Mutating a minibinder against a YdcF family protein

The target was a YdcF family protein from Bacillota.

Target sequence: MSDALGICLYGKRDGTCMADAAIVLGAAAQNGQVSPVYRERLNHAVLLYRQNYVNKIIVTGGRAEGSEISDAQAAKKYVIGQGIPKEDVLTENKSAVTRENLLYSREIMESEGMVTALIVSDPLHMKRGMFLAEDLGIEAYSSPTATSRYQSLRTKIPFLLRELFFYEGYKILKMFSI

Starting binder: DELIEIIYLSLFEFFEEFIDETRGDDPDYFYYDYDGKELKVMKRLFKKLFRRVRRRRREDEDEEEEEE

Co-folded model of the target and the binder:
Amino acid sequence: MSDALGICLYGKRDGTCMADAAIVLGAAAQNGQVSPVYRERLNHAVLLYRQNYVNKIIVTGGRAEGSEISDAQAAKKYVIGQGIPKEDVLTENKSAVTRENLLYSREIMESEGMVTALIVSDPLHMKRGMFLAEDLGIEAYSSPTATSRYQSLRTKIPFLLRELFFYEGYKILKMFSI
Amino acid sequence: DELIEIIYLSLFEFFEEFIDETRGDDPDYFYYDYDGKELKVMKRLFKKLFRRVRRRRREDEDEEEEEE
């Protein structure tokens, strides 16, 4: 119960600051096109780049079954189309879940000499995303997507319930060192 | 312990149906784990947890038998 409130309140926090990279947590792409949700996350990261909060954008997500390209490759194409130089957009193409988005982004950061990251996702997803980032040892700061597609109660309540379920699950798994 | 395991596995089954029922043609919904990969991974990790718990219980029971 208090964790549900915590997820809601955490989603309102804006920890945006200067950092080495923005990590955009993955959302689905279909037919090589980023979903509306992923598009808004990516738009936020582009804004952070244009405002000089970050110099690199890390996009995430592996290949969905039946897709010719990974979610991250579709995201990179979108971000370059928004005017970001391709050398400033880094991809990890292996992740299937949020923890893996962060794990493989951490590997990129290590290889590139990056230390700090802004985590970009929908407000209700942010508490789980930050929990996992901290568990992985990433020096991470919350930068929730202001234009998230989850604006109505009809979409927020199912999203919140799903986030609560996964958040509690990962807390239990961490308690037992899984 | 067995009750807890049954409860958690039942929650995974319920949530699989909940995801299927809410997926629909809603464009805001279908982007977020619409093939259920996150749920499948979490379920696998919880099965690993329950196997570890059962293994430790078996080891404790074996130690008690040796001491008798």

All structures and binding outcomes here were predicted by computer rather than measured.

1. With p.Lys37Glu, the binder's predicted hold on the target was essentially unchanged. Lys37, in the binder's second helix, had only grazed target Arg63, Ala96 and Val97. Glutamate packed against the latter two, while binder Lys48 lost touch with target Ile178. Charge seemed to matter little here, and the starting design remained the baseline.

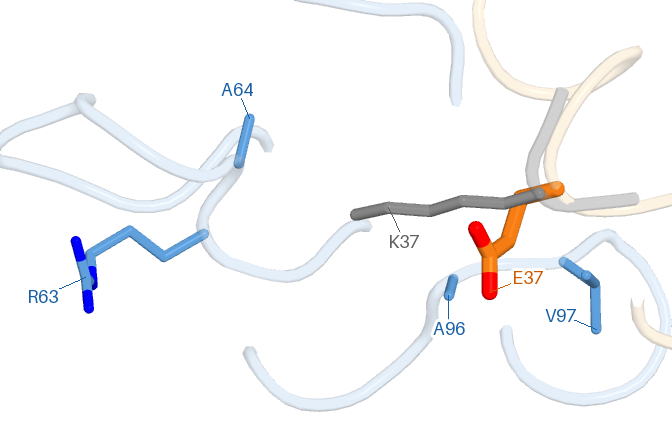
Close-up of p.Lys37Glu by target Arg63, Ala96 and Val97, with the old side chain gray, the new one orange and target residues blue. These views use one predicted model apiece and draw its polar contacts as dashes; a bond that most other predictions lack is treated as absent in the text.

2. The modeled complex suggested that p.Glu38Phe greatly loosened binding versus the baseline. In the second helix, Glu38 had formed a salt bridge with target Arg128, hydrogen-bonded to Tyr170 and the Thr98 backbone, and packed against Val97 and Phe166. A phenyl ring offers neither the charge nor those hydrogen bonds, which probably explains why no reliable pose emerged.

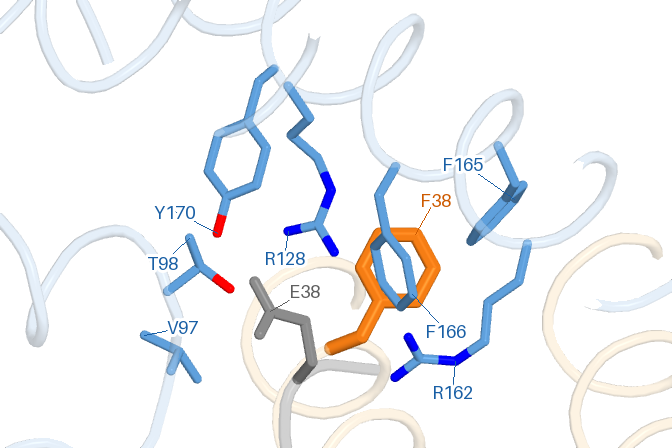
p.Glu38Phe, laid onto the earlier pose, near target Thr98, Arg128 and Tyr170.

3. I'd call p.Phe15Tyr + p.Leu45Val a loser for predicted binding. First-helix Phe15 had rested on target Leu161, Arg162 and Phe165, and second-helix Leu45 on Leu173 and Ile178. The variant could not be placed with confidence. An added hydroxyl or a shorter side chain might have spoiled this largely nonpolar packing, but their effects were not separated.

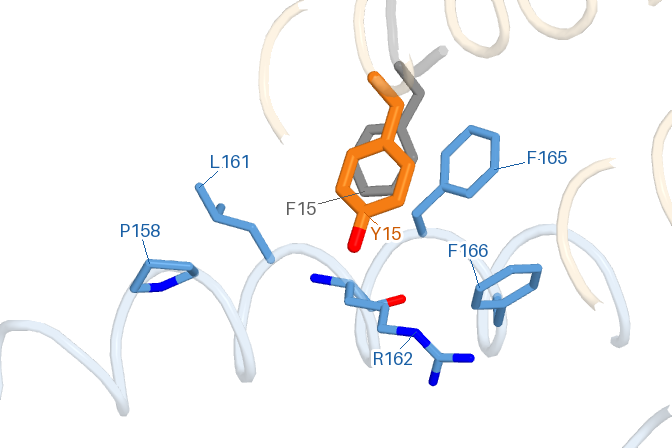
p.Phe15Tyr near target Leu161, Arg162 and Phe165.

4. According to the structural model, p.Tyr31Glu + p.Met42Leu left binding about the same, so neither was kept. Loop residue 31 traded contacts with target Ala28 and Ser35 for a salt bridge to Arg41 and a hydrogen bond to Tyr150, but sat near like-charged Asp122. Gains and costs may have canceled. In the second helix, Leu42 preserved methionine's packing on target Phe166, Gly169, Tyr170 and Leu173, and added Phe165.

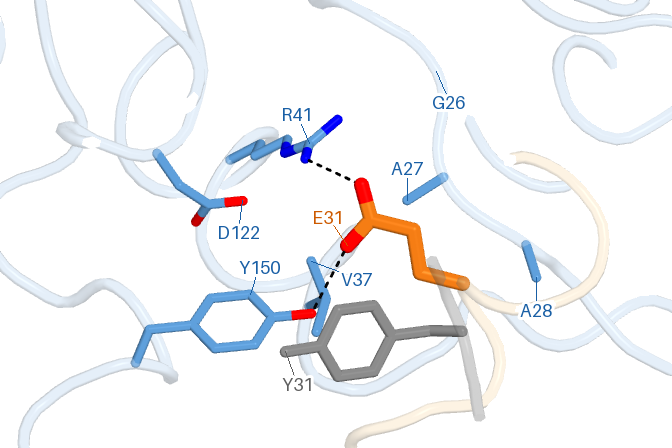
p.Tyr31Glu near target Ala28, Arg41, Asp122 and Tyr150.

5. Versus the baseline, the p.Gly24Lys variant was predicted to be the stronger binder, and it became the new baseline. This first-helix position made no lasting target contact with either residue. Elsewhere, binder Met42 gained target Phe165 and binder Lys48 lost Ile178. The contacts offered no clear explanation, though lysine favors helices more than glycine does and may have steadied the binder.

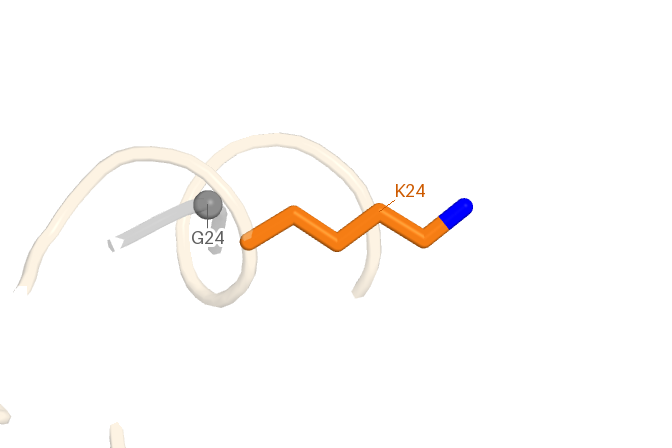
p.Gly24Lys, with no target residue close enough to draw.

6. Judged against the new baseline, p.Tyr31Gln + p.Phe46Met diminished predicted binding. Loop residue 31 went from brushing target Tyr150 and Arg162 to brushing Ala28. Second-helix Met46 kept phenylalanine's partners, target Gly169, Ile172 and Leu173. Despite some new packing elsewhere, binder Tyr8 lost target Ile172, and binder Asp35 lost its salt bridge to Arg162. Those indirect losses may have mattered, whichever mutation caused them.

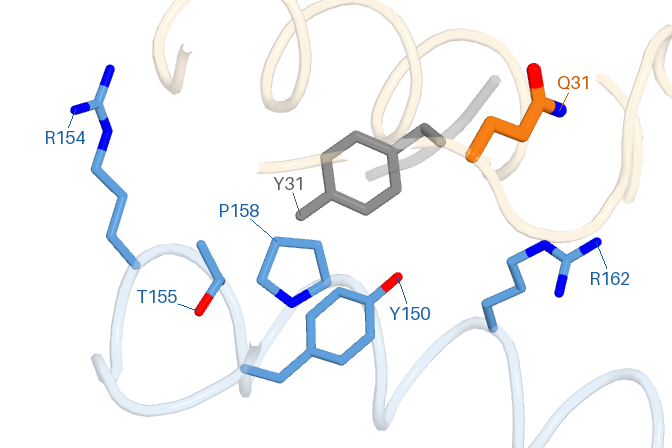
p.Tyr31Gln near target Tyr150 and Arg162.

7. With p.Tyr34Phe + p.Glu38Lys, the modeled hold loosened sharply, leaving no trustworthy pose. Tyr34, early in the second helix, had packed on target Gly26 and Ala27 and hydrogen-bonded to Asn101. Phenylalanine lacks the hydroxyl for that bond, while Lys38 would bring positive charge to target Arg128, the glutamate's former partner. Either could have hurt.

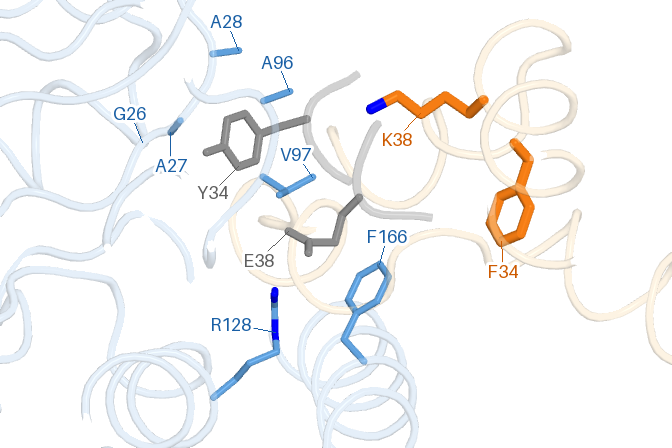
p.Tyr34Phe + p.Glu38Lys, laid onto the earlier pose, near target Gly26, Ala27 and Arg128.

8. The modeled complex suggested much looser binding for p.Tyr32Met + p.Leu39Asn. The binder shifted, and loop residue 32 moved from target Ala28 to His125 and Phe159. Second-helix Leu39 had packed on target Phe165 and Phe166, whereas asparagine kept only Phe166. Binder Tyr34 also lost target Gly26 and Ala27. A polar amide plausibly suited that aromatic surface poorly, though the loop mutation may have contributed.

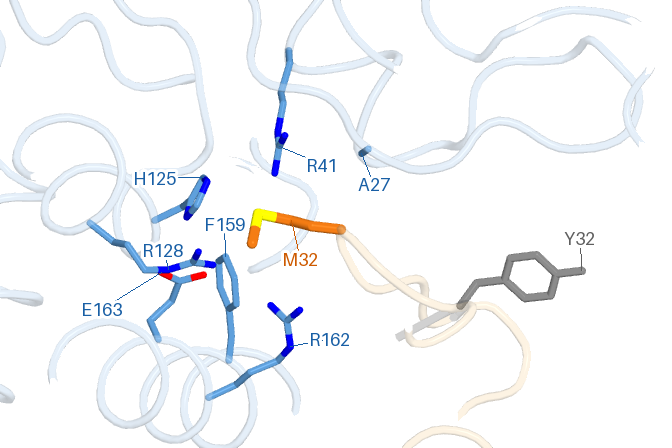
p.Tyr32Met near target His125 and Phe159, with the old binder laid onto the new pose.

9. I'd call p.Tyr34Leu + p.Phe46Arg a heavy loser in the predictions, which settled on no convincing placement. Leucine could not reproduce Tyr34's hydrogen bond to target Asn101. Arginine put a charge where Phe46 had met nonpolar target Gly169, Ile172 and Leu173. Both were plausible liabilities, and neither was tested alone.

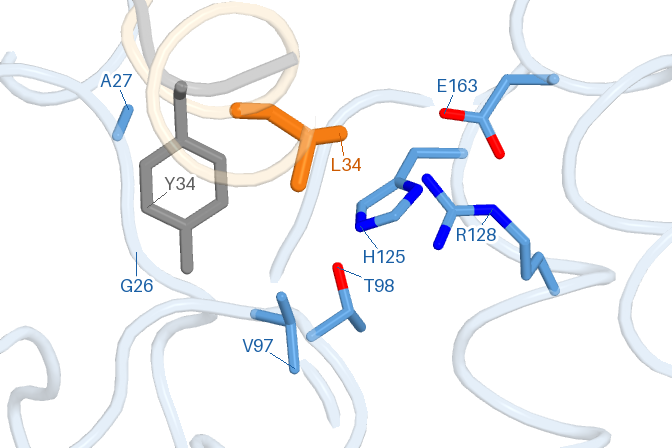
p.Tyr34Leu near target Gly26 and Ala27.

10. According to the structural model, p.Phe18His + p.Glu38Val greatly decreased binding, and the pose was uncertain. First-helix Phe18 had lain against target Pro158 and Arg162, and histidine is smaller and more polar. Valine could not replace Glu38's bonds to target Thr98, Arg128 and Tyr170. That loss fitted round 2, although His18 might have added to it.

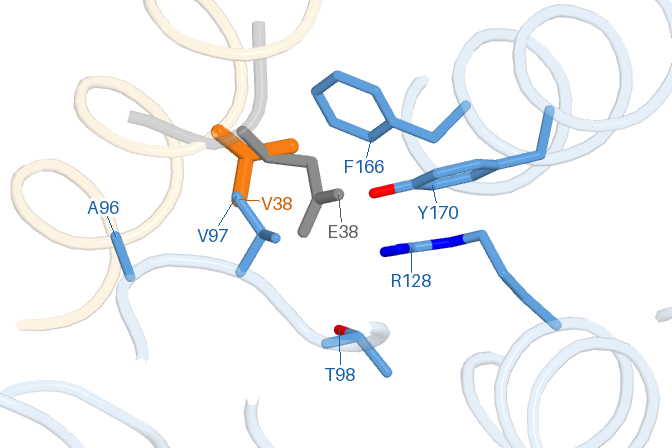
p.Glu38Val near target Thr98, Arg128 and Tyr170.

11. The p.Phe30Leu + p.Phe46Leu variant was probably a much weaker binder than the baseline, with no dependable modeled pose. Loop residue Phe30 had no persistent target contact, while Phe46 had covered target Gly169, Ile172 and Leu173. Leucine may have filled that patch less well, but an effect on the binder's loop was also possible.

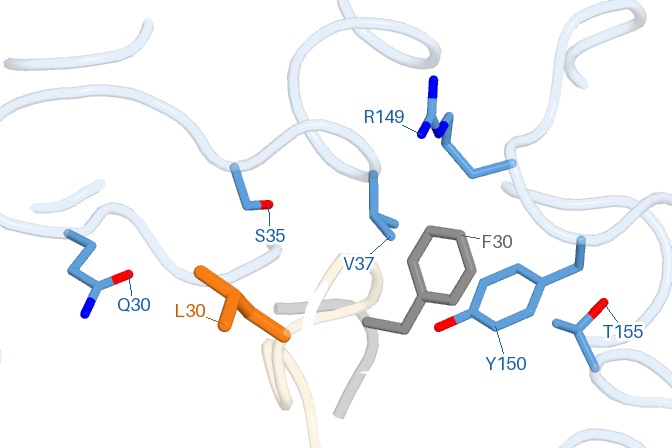
p.Phe30Leu near target Gln30, Ser35 and Tyr150.

12. Judged against the baseline, p.Glu38Asp + p.Lys48Leu conferred much poorer predicted binding. Asp38 still packed on target Val97 and Phe166, but lost the Arg128 salt bridge and the hydrogen bonds to Thr98 and Tyr170. Second-helix position 48 had no stable target contact before or after. I'd infer that aspartate, one methylene shorter, could not reach far enough despite matching the charge, though Leu48 was not excluded as a cause.

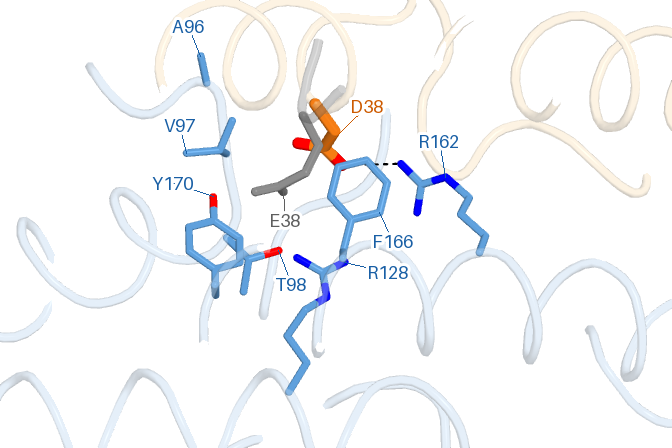
p.Glu38Asp near target Thr98, Arg128 and Tyr170.

13. With p.Phe18Tyr + p.Lys48Met, the computed hold loosened. Tyr18 kept target Pro158 but lost Arg162, and Met48, like lysine, stayed clear of the target. Binder Tyr34 lost target Ala27 while gaining a hydrogen bond to the Val97 backbone, and binder Met42 lost Phe165. The extra hydroxyl may have disturbed packing, but the pairing left that unproven.

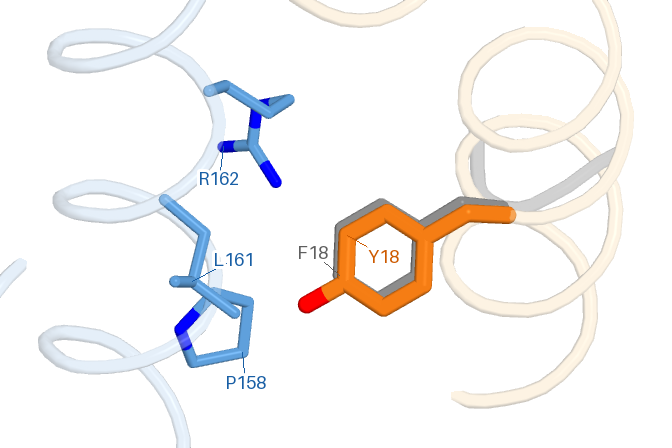
p.Phe18Tyr near target Pro158, Leu161 and Arg162.

14. The modeled complex suggested that p.Phe15Gln loosened binding. Phenylalanine had spanned target Leu161, Arg162 and Phe165, while glutamine reached only Phe165. Binder Phe18, Asp35 and Met42 also lost packing. Consistent with round 3, this site seemed to prefer a large, wholly nonpolar side chain.

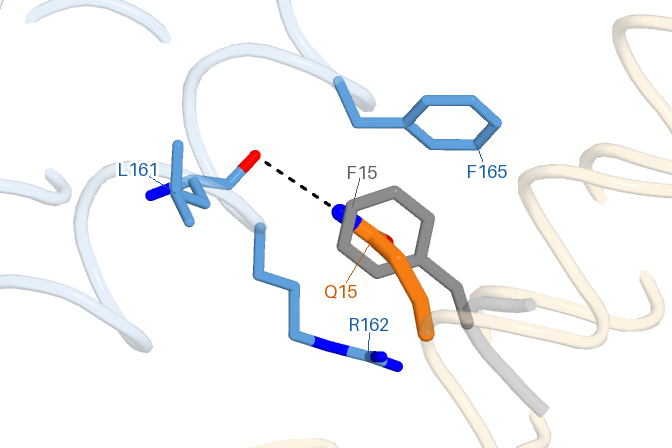
p.Phe15Gln near target Leu161, Arg162 and Phe165.

15. I'd call p.Asp35Phe a loser for predicted binding. At the start of the second helix, the ring retained aspartate's packing on target Arg162 and Phe166 but gave up the Arg162 salt bridge. Binder Glu38 also lost its hydrogen bond to target Tyr170. Added bulk apparently could not replace the charge pairing.

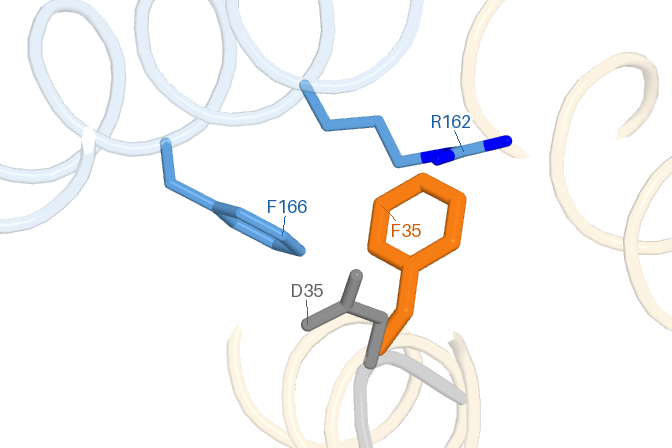
p.Asp35Phe near target Arg162 and Phe166.

16. According to the structural model, p.Phe30Met decreased binding. Methionine just grazed target Ser35, where phenylalanine had no consistent contact. Elsewhere, binder Leu11 lost target Phe165, binder Tyr34 lost Ala27, and binder Glu38 lost a hydrogen bond to Thr98. The effect looked indirect, perhaps acting through the loop's shape.

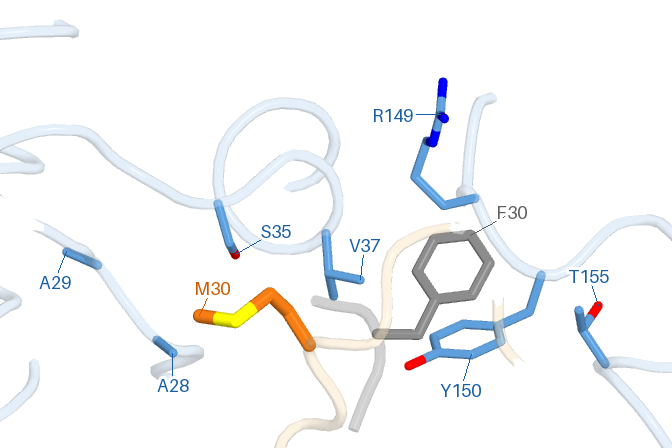
p.Phe30Met near target Ser35, Val37 and Tyr150.

17. Versus the baseline, the p.Leu49Trp variant was expected to be the weaker binder. In the second helix, tryptophan kept leucine's contacts with target Phe176 and Ile178 and added Ile172, but binder Met42 lost target Phe165. The bulky ring may have unsettled packing along the helix, though the contacts did not clearly explain the drop.

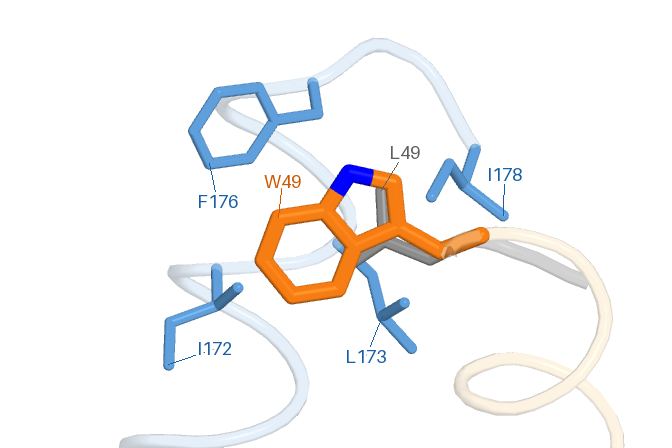
p.Leu49Trp near target Ile172, Phe176 and Ile178.

18. Judged against the baseline, p.Phe30Lys + p.Val53Leu greatly improved predicted binding, and both were kept. Neither original residue had touched the target consistently. Leu53, further along the second helix, now packed on target Phe176, while Lys30 only skimmed target Gln30. Binder Tyr32 gained a backbone hydrogen bond with that glutamine, and binder Lys37 bonded to the target Ala96 backbone, although binder Asp35 approached like-charged target Glu163. Leucine's longer reach and a rearranged loop could both have helped, so neither mutation earned sole credit.

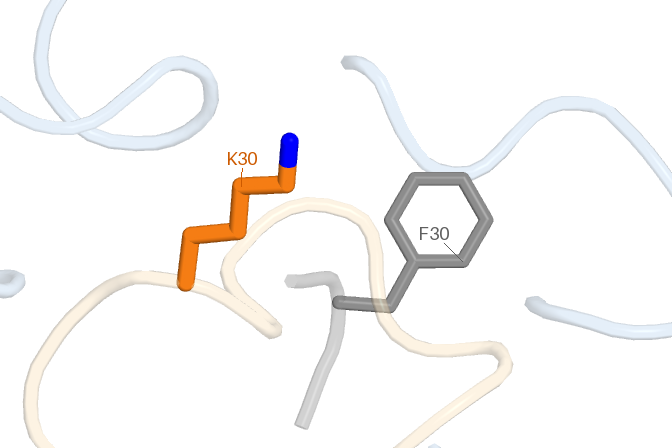
p.Phe30Lys, with the old binder laid onto the new pose and no target residue close enough to draw.

The best design overall was p.Gly24Lys + p.Phe30Lys + p.Val53Leu, predicted to bind far better than the start, with a confidently modeled interface.

Final binder: DELIEIIYLSLFEFFEEFIDETRKDDPDYKYYDYDGKELKVMKRLFKKLFRRLRRRRREDEDEEEEEE

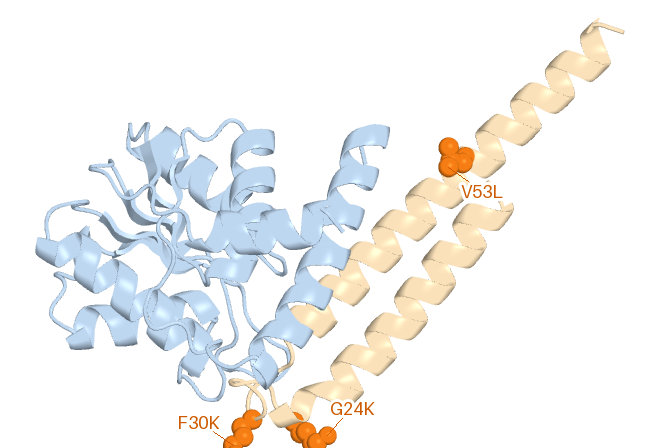
The final complex, with the target pale blue, the binder pale orange and the mutated side chains as orange spheres.

For this target, the predictions favored a polar anchor beside a long hydrophobic surface. The anchor was binder Glu38, with the charge and length to reach target Thr98, Arg128 and Tyr170. Nearby, they favored binder Asp35 paired with target Arg162 and, on paired mutations only, binder Tyr34 bonded to target Asn101.

Along the target's surface from Pro158 to Ile178, they favored nonpolar binder residues: phenylalanine at 15, 18 and 46, leucine at 39, 45, 49 and 53, and methionine or perhaps leucine at 42. Only 15 and 49 were tested alone. In the final loop, binder Asp26 and Asp28 bonded to target Arg162 and Ser35 respectively, while binder Tyr31 and Tyr32 packed around target Ala29. Lysines at binder positions 24 and 30 accompanied gains with little direct contact.

The predictions argued against shortening, neutralizing or reversing the anchoring glutamate, removing the charge at 35, putting polar groups on the hydrophobic face, and adding bulk merely to collect contacts.